Engineer: The site on ribonuclease VapC from Bacteroidales is mostly helical and mixes greasy side chains with charged ones, many of them acidic. A binder has to cover the hydrophobic part while leaving the charges either paired or in water.

The target sequence is: MRNKYLLDTNICIELLHGRYHISDKIEEIGIERCVLSEITIAELYYGAYNANLQKHFREINTLERLFEIVPVFNALSLFGKNKAILRRQGLLIDNFDLLIGSTAVAHNCVLVTDNVKHLSRIPDIEIENWISR

The starting nanobody is: QVQLVESGGGLVQAGGSLRLSCAASGRTSSINFMAWFRQAPGKEREFVAAVYEDVYKLYADSVKGRFTISRDNAKNTVFLQMNSLKPEDTAVYYCAASLSKLRVSSESRYDYWGQGTQVTVSS

Folding the sequences together gives this model.
């Protein structure tokens, strides 16, 4: 068992809000097996600057210290390939979602997301949804 | 070395509230998680709640929605706000501090422990 879990941006937001028992799932798995994308960090900073509240910046810094952050650079070729495939199929998804998902594939991670419909379009992706509605 | 001192325990009626405090002193900059555990008479010590930098919080199922952990990082003080108390919450409550991020609900991961404070909930 060597799979790591890449948490998408919405999962991180729900974790920070204490919702959906996400921290219980992380404890069960182990924090060291949970990782974040650089793209998620970028999205969280956008939200922090948009809201202009200091607590959001502290939360981002805490997540950066708590979780391993995986790079997007070694997923760029895969992102380009996946985007071209999806464009030809008429199934394009948001670029940030595609970058996060391609990062999960490139790093052999299970992507944790609530957006199963769109992200499942990504070739070779493995998905778990930790949000139970 | 880290020293942990709990306060705020006492006797309270069922449905009542109590707030525990734990102050850390000494070499506190190396602390990652701070937590509360409890031990009822004749039972094993059990996890109650943990917090990292007042951002990441974990709760035992038995206290979710009733207890809130918080932390003043500057003073290295952790708090446990206990609401809707039940007789089964009666226990000695221990403050703990860990230098590790792994398996923070396990008492074996905690390097420093306080002396404990008694909480008694009467029916």
């Amino acid at each position: 068992m060597r799979n790591k879990y890449l948490l998408d941006t919405n999962i991180c937001i729900e974790l920070l809000h204490g919702r959906y028992h996400i921290s219980d799932k992380i404890e069960e798995i182990g924090i060291e097996r949970c990782v974040l994308s650089e793209i998620t960090i970028a999205e969280l900073y956008y939200g922090a600057y948009n809201a202009n509240l200091q607590k959001h910046f502290r939360e981002i810094n805490t997540l950066e210290r708590l979780f391993e952050i995986v790079p997007v650079f070694n997923a760029l070729s895969l992102f380009g390939k996946n985007k071209a495939i999806l464009r030809r199929q008429g199934l394009l998804i948001d670029n940030f979602d595609l970058l996060i998902g391609s990062t999960a594939v490139a790093h052999n991670c299970v992507l944790v997301t609530d957006n199963v419909k769109h992200l499942s379009r990504i070739p070779d992706i493995e998905i778990e949804n930790w949000i139970s509605r | 070395q880290v020293q942990l001192v709990e306060s705020g325990g006492g006797l309270v009626q069922a449905g009542g509230s109590l707030r525990l405090s734990c102050a850390a002193s000494g070499r506190t900059s190396s602390i990652n998680f701070m937590a509360w555990f409890r031990q009822a008479p004749g039972k094993e010590r059990e996890f109650v709640a943990a917090v990292y930098e007042d951002v990441y919080k974990l709760y035992a199922d038995s206290v979710k929605g009733r207890f809130t952990i918080s932390r003043d990082n500057a003073k290295n003080t952790v708090f446990l706000q206990m609401n809707s108390l039940k007789p089964e919450d009666t226990a000695v409550y221990y403050c703990a501090a860990s230098l590790s991020k792994l398996r923070v609900s396990s008492e074996s991961r905690y390097d420093y422990w306080g002396q404990g404070t008694q909480v008694t909930v009467s029916s």

Analyst: All structures and outcomes here come from computation, not from measurement. Numbering is sequential along each chain, with no antibody scheme. At the start, the binder's CDR2 lies across target S23, T62 and L66, while its CDR3 reaches target E27.

Engineer: Consider the binder swaps E53D, L58I, L102M and S105P together. Do they raise, lower or preserve binding?

Analyst: They are predicted to lower it sharply. The mutant has no reliable placement, so its contacts are unknown. Binder S105 hydrogen-bonds to target E27 through both backbone and side chain, and proline has neither an amide hydrogen nor a hydroxyl. That is a plausible cause, though the other swaps also alter contact residues. The starting design remains the reference, the best so far.

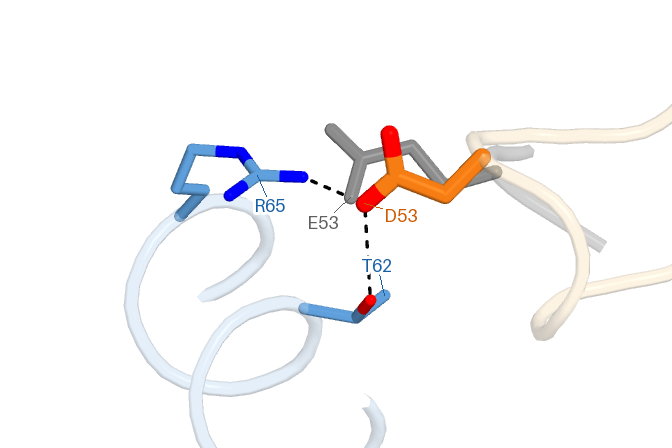
Binder swap E53D is shown near target T62 and R65, with the old side chain gray, the new one orange and target residues blue. Throughout, dashed lines are the polar contacts of just the one model drawn; a bond that most other predictions lack is treated as absent in the text.

Engineer: How does the mutant with V55L, Y59R, K101Y and S105K stack up against the reference?

Analyst: Far behind in predicted binding, so it is dropped. In the reference, binder V55 rests against target E59 and T62, binder K101 hydrogen-bonds to the backbone of target R65, and binder S105 holds target E27. Larger side chains might disturb any of these, but the modelled complex is too uncertain to say which.

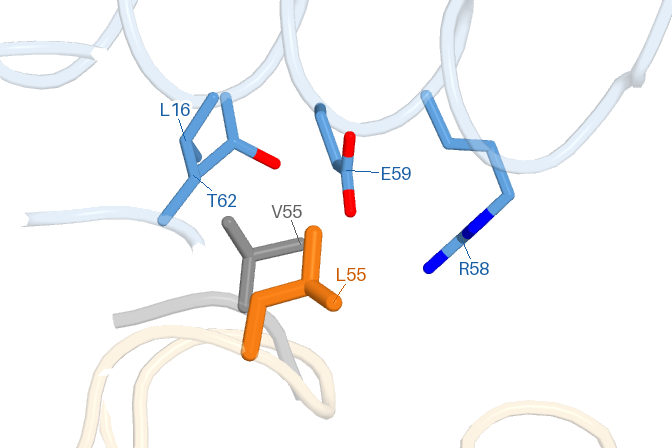
Binder swap V55L is shown with target L16, R58, E59 and T62.

Engineer: Might V104I with S105I be expected to bind more poorly?

Analyst: Yes, much poorer binding is expected, and the reference stands. Both original binder residues make backbone hydrogen bonds to target E27, and the mutant finds no dependable fit. Isoleucine at 105 puts a branched hydrocarbon where a hydroxyl meets that glutamate, which probably suits it badly.

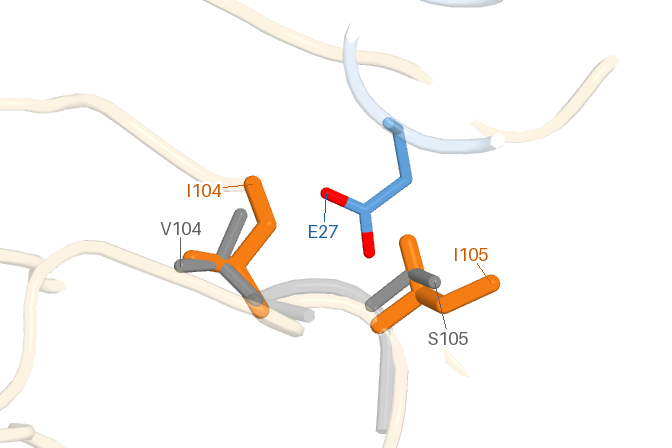
Binder swaps S105I and V104I are overlaid on the earlier design's pose beside target E27.

Engineer: Predict the outcome of S98T and R109Q on complex formation.

Analyst: Complex formation is predicted to be favoured, and this mutant becomes the reference. Neither CDR3 position keeps a steady contact with the target, before or after, so contacts do not explain the gain. An effect on loop shape or overall charge is possible.

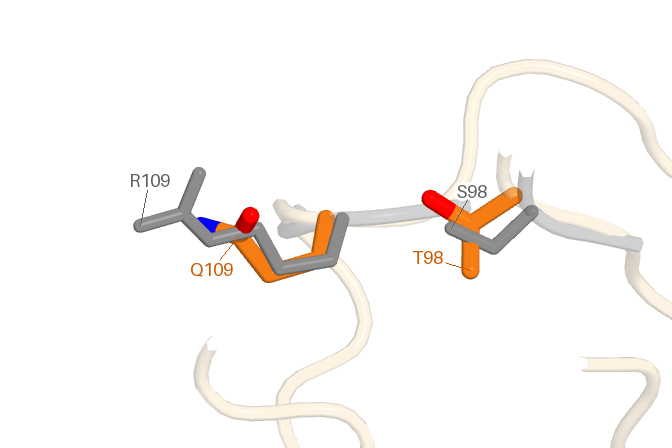
Binder swaps S98T and R109Q are shown, with no target residue near enough to draw.

Engineer: What happens to binding with L58I and R103H?

Analyst: It is predicted to fall steeply, so neither swap is kept. Binder L58 lies against target S23, D24 and E27, whereas isoleucine reaches only E27. Binder F33 also loses target I31. Position 103 only grazes the target either way, which suggests that the cost lies in isoleucine's earlier branching fitting this helix less well.

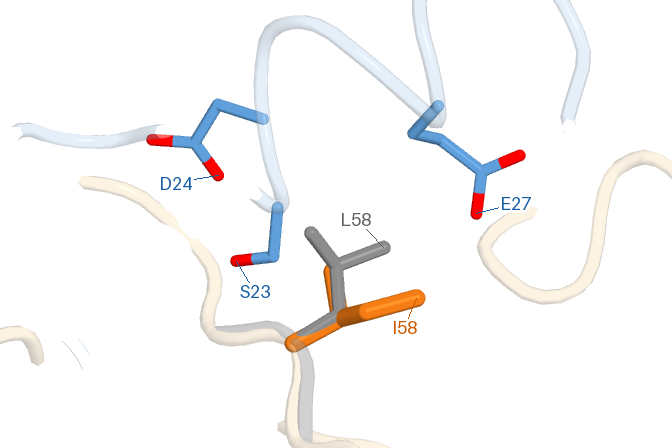
Binder swap L58I is shown with target S23, D24 and E27.

Engineer: Consider N32E with V104I. Does the pair raise, lower or preserve binding?

Analyst: It roughly preserves predicted binding, and the reference is unchanged. Binder position 32, in CDR1, has no lasting target contact in either form. Position 104 bonds to target E27 through its backbone, which isoleucine retains. That tolerance points to S105I as the likelier problem in the earlier isoleucine pair.

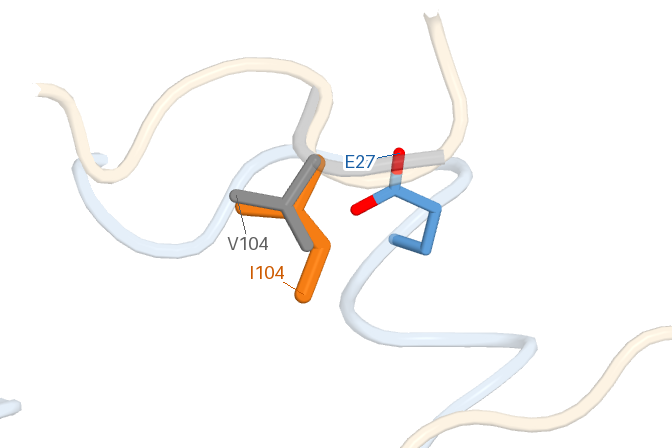
Binder swap V104I is shown beside target E27.

Engineer: How does Y52D with Y59M compare with the reference?

Analyst: Its computed binding is far behind, and it is set aside. Binder Y52 leans on target T62 and L66, while aspartate instead forms a salt bridge with target R65. Binder N32 and K101 gain hydrogen bonds, but binder E53 loses its bond to target T62, and binder Y56 leaves target S23. Position 59 only brushes target D24 either way. A second acid beside binder E53 may shift CDR2 unfavourably, despite the new ion pair.

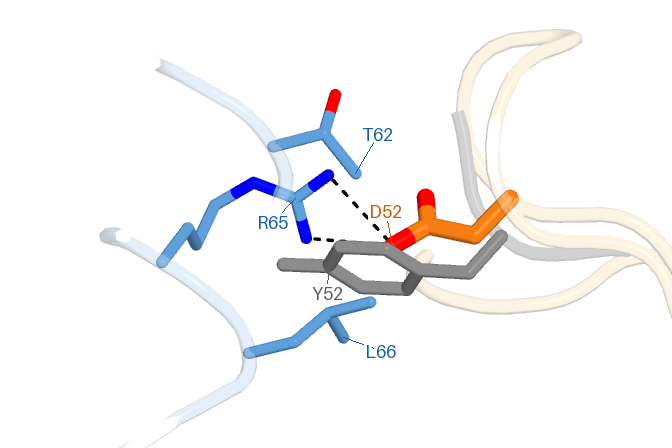
Binder swap Y52D is shown with target T62, R65 and L66.

Engineer: Might Y52K, L58R, Y59S and S106A together weaken binding?

Analyst: Yes, far weaker binding is expected, so none is carried forward. No trustworthy arrangement emerges for this mutant. Binder Y59 and S106 hardly reach the target, whereas Y52 and L58 sit against it. Putting long, positive side chains at those two packing positions is the more likely cause.

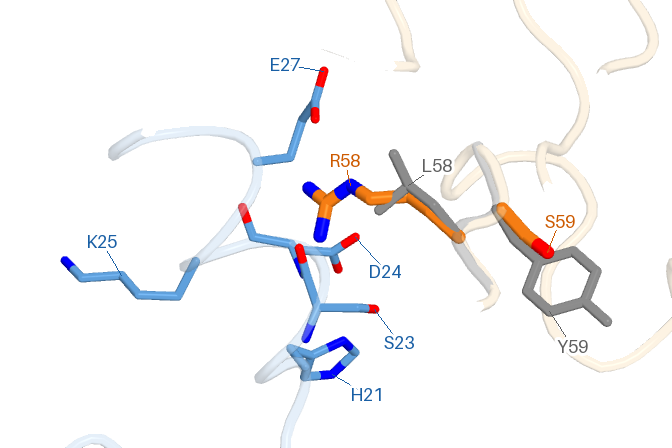
Binder swaps L58R and Y59S are overlaid on the earlier design's pose with target H21, S23, D24, K25 and E27.

Engineer: Predict how N32E, E53D, L102S and V104I affect complex formation.

Analyst: It is predicted to be favoured, and all four enter the reference. Binder L102 only rests against target E32, while serine hydrogen-bonds to it, a more natural match for a carboxylate. Binder D53 keeps the glutamate's hydrogen bond to target T62 and salt bridge with target R65. The binder's own E32 still has no steady partner, and I104 keeps its backbone bond. Binder F33 and Y56 lose target I31. Since N32E with V104I is about neutral, the new serine bond is a reasonable explanation, though no mutant isolates it.

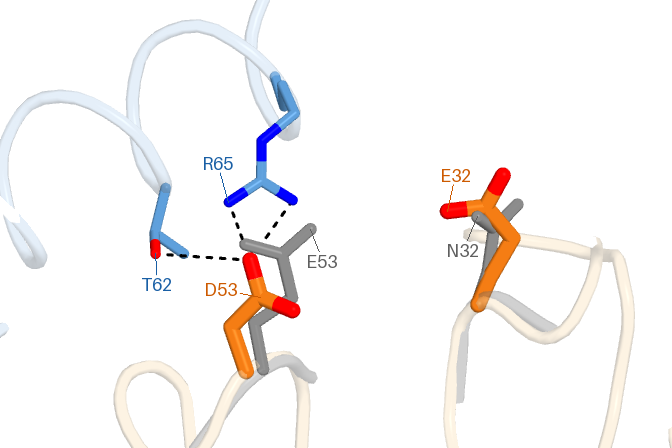
Binder swaps E53D and N32E are shown with target T62 and R65.

Engineer: What happens to binding with Y52A and L99R?

Analyst: It is predicted to go up, making this the reference. Alanine only skims target T62, R65 and L66, but binder E32 now settles against R65 and L66 and forms a salt bridge with R65. Binder Y56 loses target I26. Removing the ring may make room for the CDR1 glutamate without adding a charge at 52, as aspartate or lysine does. Binder position 99 makes no steady contact, although an indirect contribution remains possible.

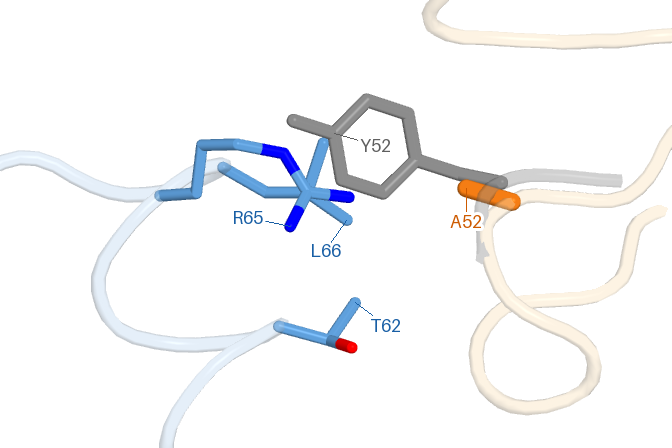
Binder swap Y52A is shown with target T62, R65 and L66.

Engineer: Consider L58R with I104L. Is binding raised, lowered or preserved?

Analyst: Greatly lowered, in the prediction, so the reference holds. The binder's new arginine pairs with target D24 and still lies against target E27, but gives up leucine's packing on S23 and D24. Binder K57 loses its backbone bond to target S23, and binder Y56 and E32 lose packing with target F67 and R65 respectively. Position 104 keeps its backbone bond. Fit at 58 seems to matter more than complementary charge.

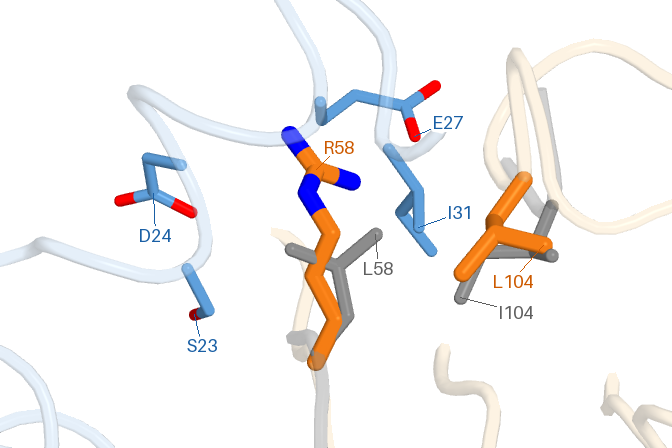
Binder swaps L58R and I104L are shown with target S23, D24, E27 and I31.

Engineer: Where does the mutant with V55R, L58Y, R103Q and S105N stand against the reference?

Analyst: Far behind on predicted binding, and it is discarded. Its position on the target is unresolved. Binder V55, L58 and S105 all contact the target directly and all become larger, so crowding is plausible, but no single swap can be blamed.

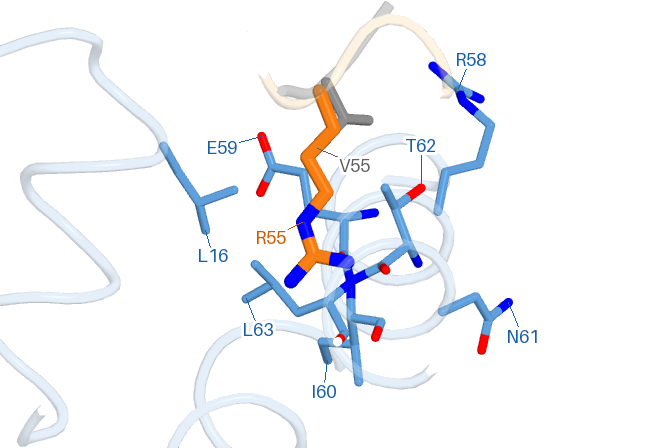
Binder swap V55R is overlaid on the earlier design's pose among target residues including L16, R58, E59 and T62.

Engineer: Might Y56W with L58A be expected to bind more poorly?

Analyst: Yes, a large loss is expected, and neither swap stays. Binder Y56 nestles among target L15, S23, L66 and F67. Tryptophan may be too bulky there, and alanine is probably too short to cover the helix as binder L58 does. Without a credible model of the complex, both remain inferences.

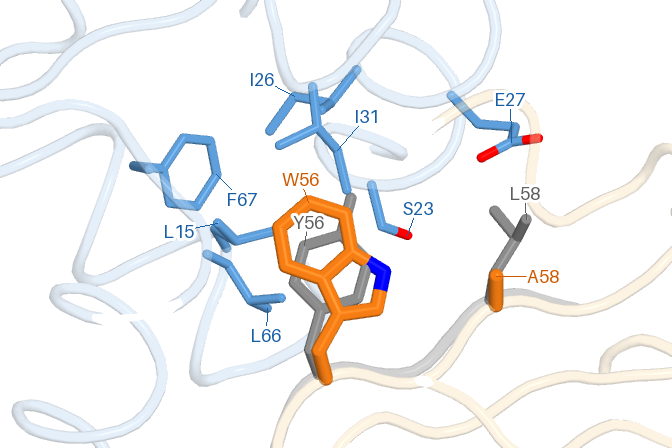
Binder swaps Y56W and L58A are shown with target L15, S23, I26, E27, I31, L66 and F67.

Engineer: Predict the effect of R103I and S105A on complex formation.

Analyst: It is predicted to be strongly disfavoured, leaving the reference in place. Binder A105 keeps the backbone bond to target E27 but loses serine's side-chain bond and packing. Binder Y56 gains target I31, apparently without compensating. The missing hydroxyl is the likeliest cause, although R103I, at a position with only glancing contact, also removes a positive charge near that glutamate.

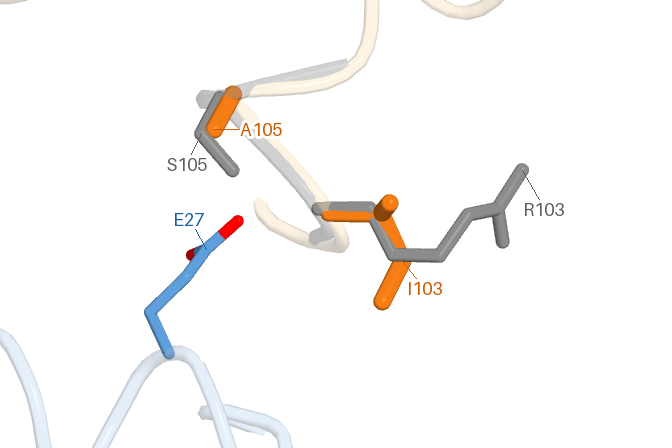
Binder swaps S105A and R103I are shown beside target E27.

Engineer: What happens to binding with I104N and S105K?

Analyst: Predicted binding drops a long way, so the pair is not kept. Both backbone bonds to target E27 survive, and the lysine lies along E27 and forms a salt bridge with target D24. However, serine's side-chain bond is gone, binder E32 and F33 lose target L66, and binder Y56 loses target F67. Accommodating lysine may tilt the binder off the hydrophobic patch, though I104N could contribute.

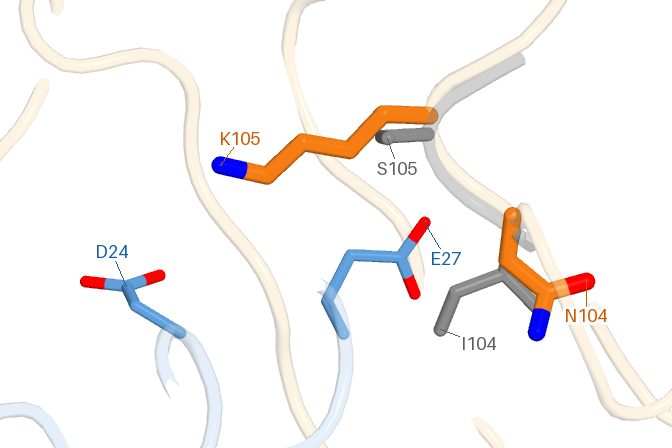
Binder swaps S105K and I104N are shown with target D24 and E27.

Engineer: Which design comes out best overall?

Analyst: The one carrying N32E, Y52A, E53D, S98T, L99R, L102S, V104I and R109Q. It is predicted to bind far better than the start, with a confidently modelled interface.

Its sequence is: QVQLVESGGGLVQAGGSLRLSCAASGRTSSIEFMAWFRQAPGKEREFVAAVADDVYKLYADSVKGRFTISRDNAKNTVFLQMNSLKPEDTAVYYCAATRSKSRISSESQYDYWGQGTQVTVSS

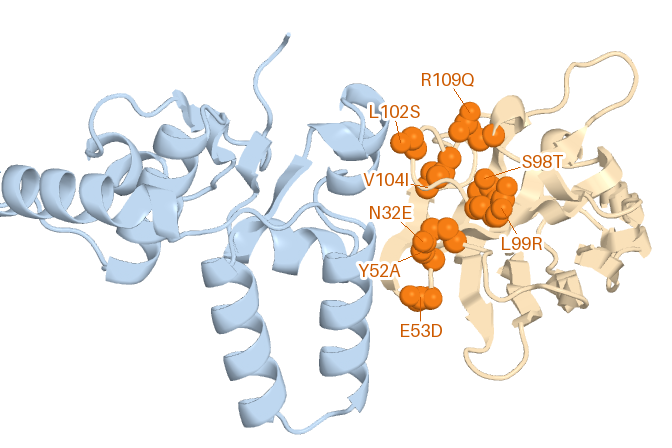
The whole final complex is shown with the target pale blue, the binder pale orange and side chains that differ from the start as orange spheres.

Engineer: What does this target want from a binder?

Analyst: The predictions favour a small hydroxyl at binder 105, bonding to target E27 alongside the backbones of 104 and 105. Valine or isoleucine serves at 104. They favour leucine at binder 58 against target S23, D24 and E27, with binder Y56 and F33 covering the hydrophobic patch around target L66 and binder V55 against target E59 and T62.

The favoured design also meets target R65 with acids at binder 32 and 53, leaves room with alanine at 52, and offers serine at 102 to target E32. Binder K64 pairs with target D24 and is never varied.

The predictions argue against replacing binder L58 or S105, charging position 52, or gaining a salt bridge at the expense of existing packing and hydrogen bonds. Because the swaps all come in groups, each of these preferences is an inference from the pattern across mutants.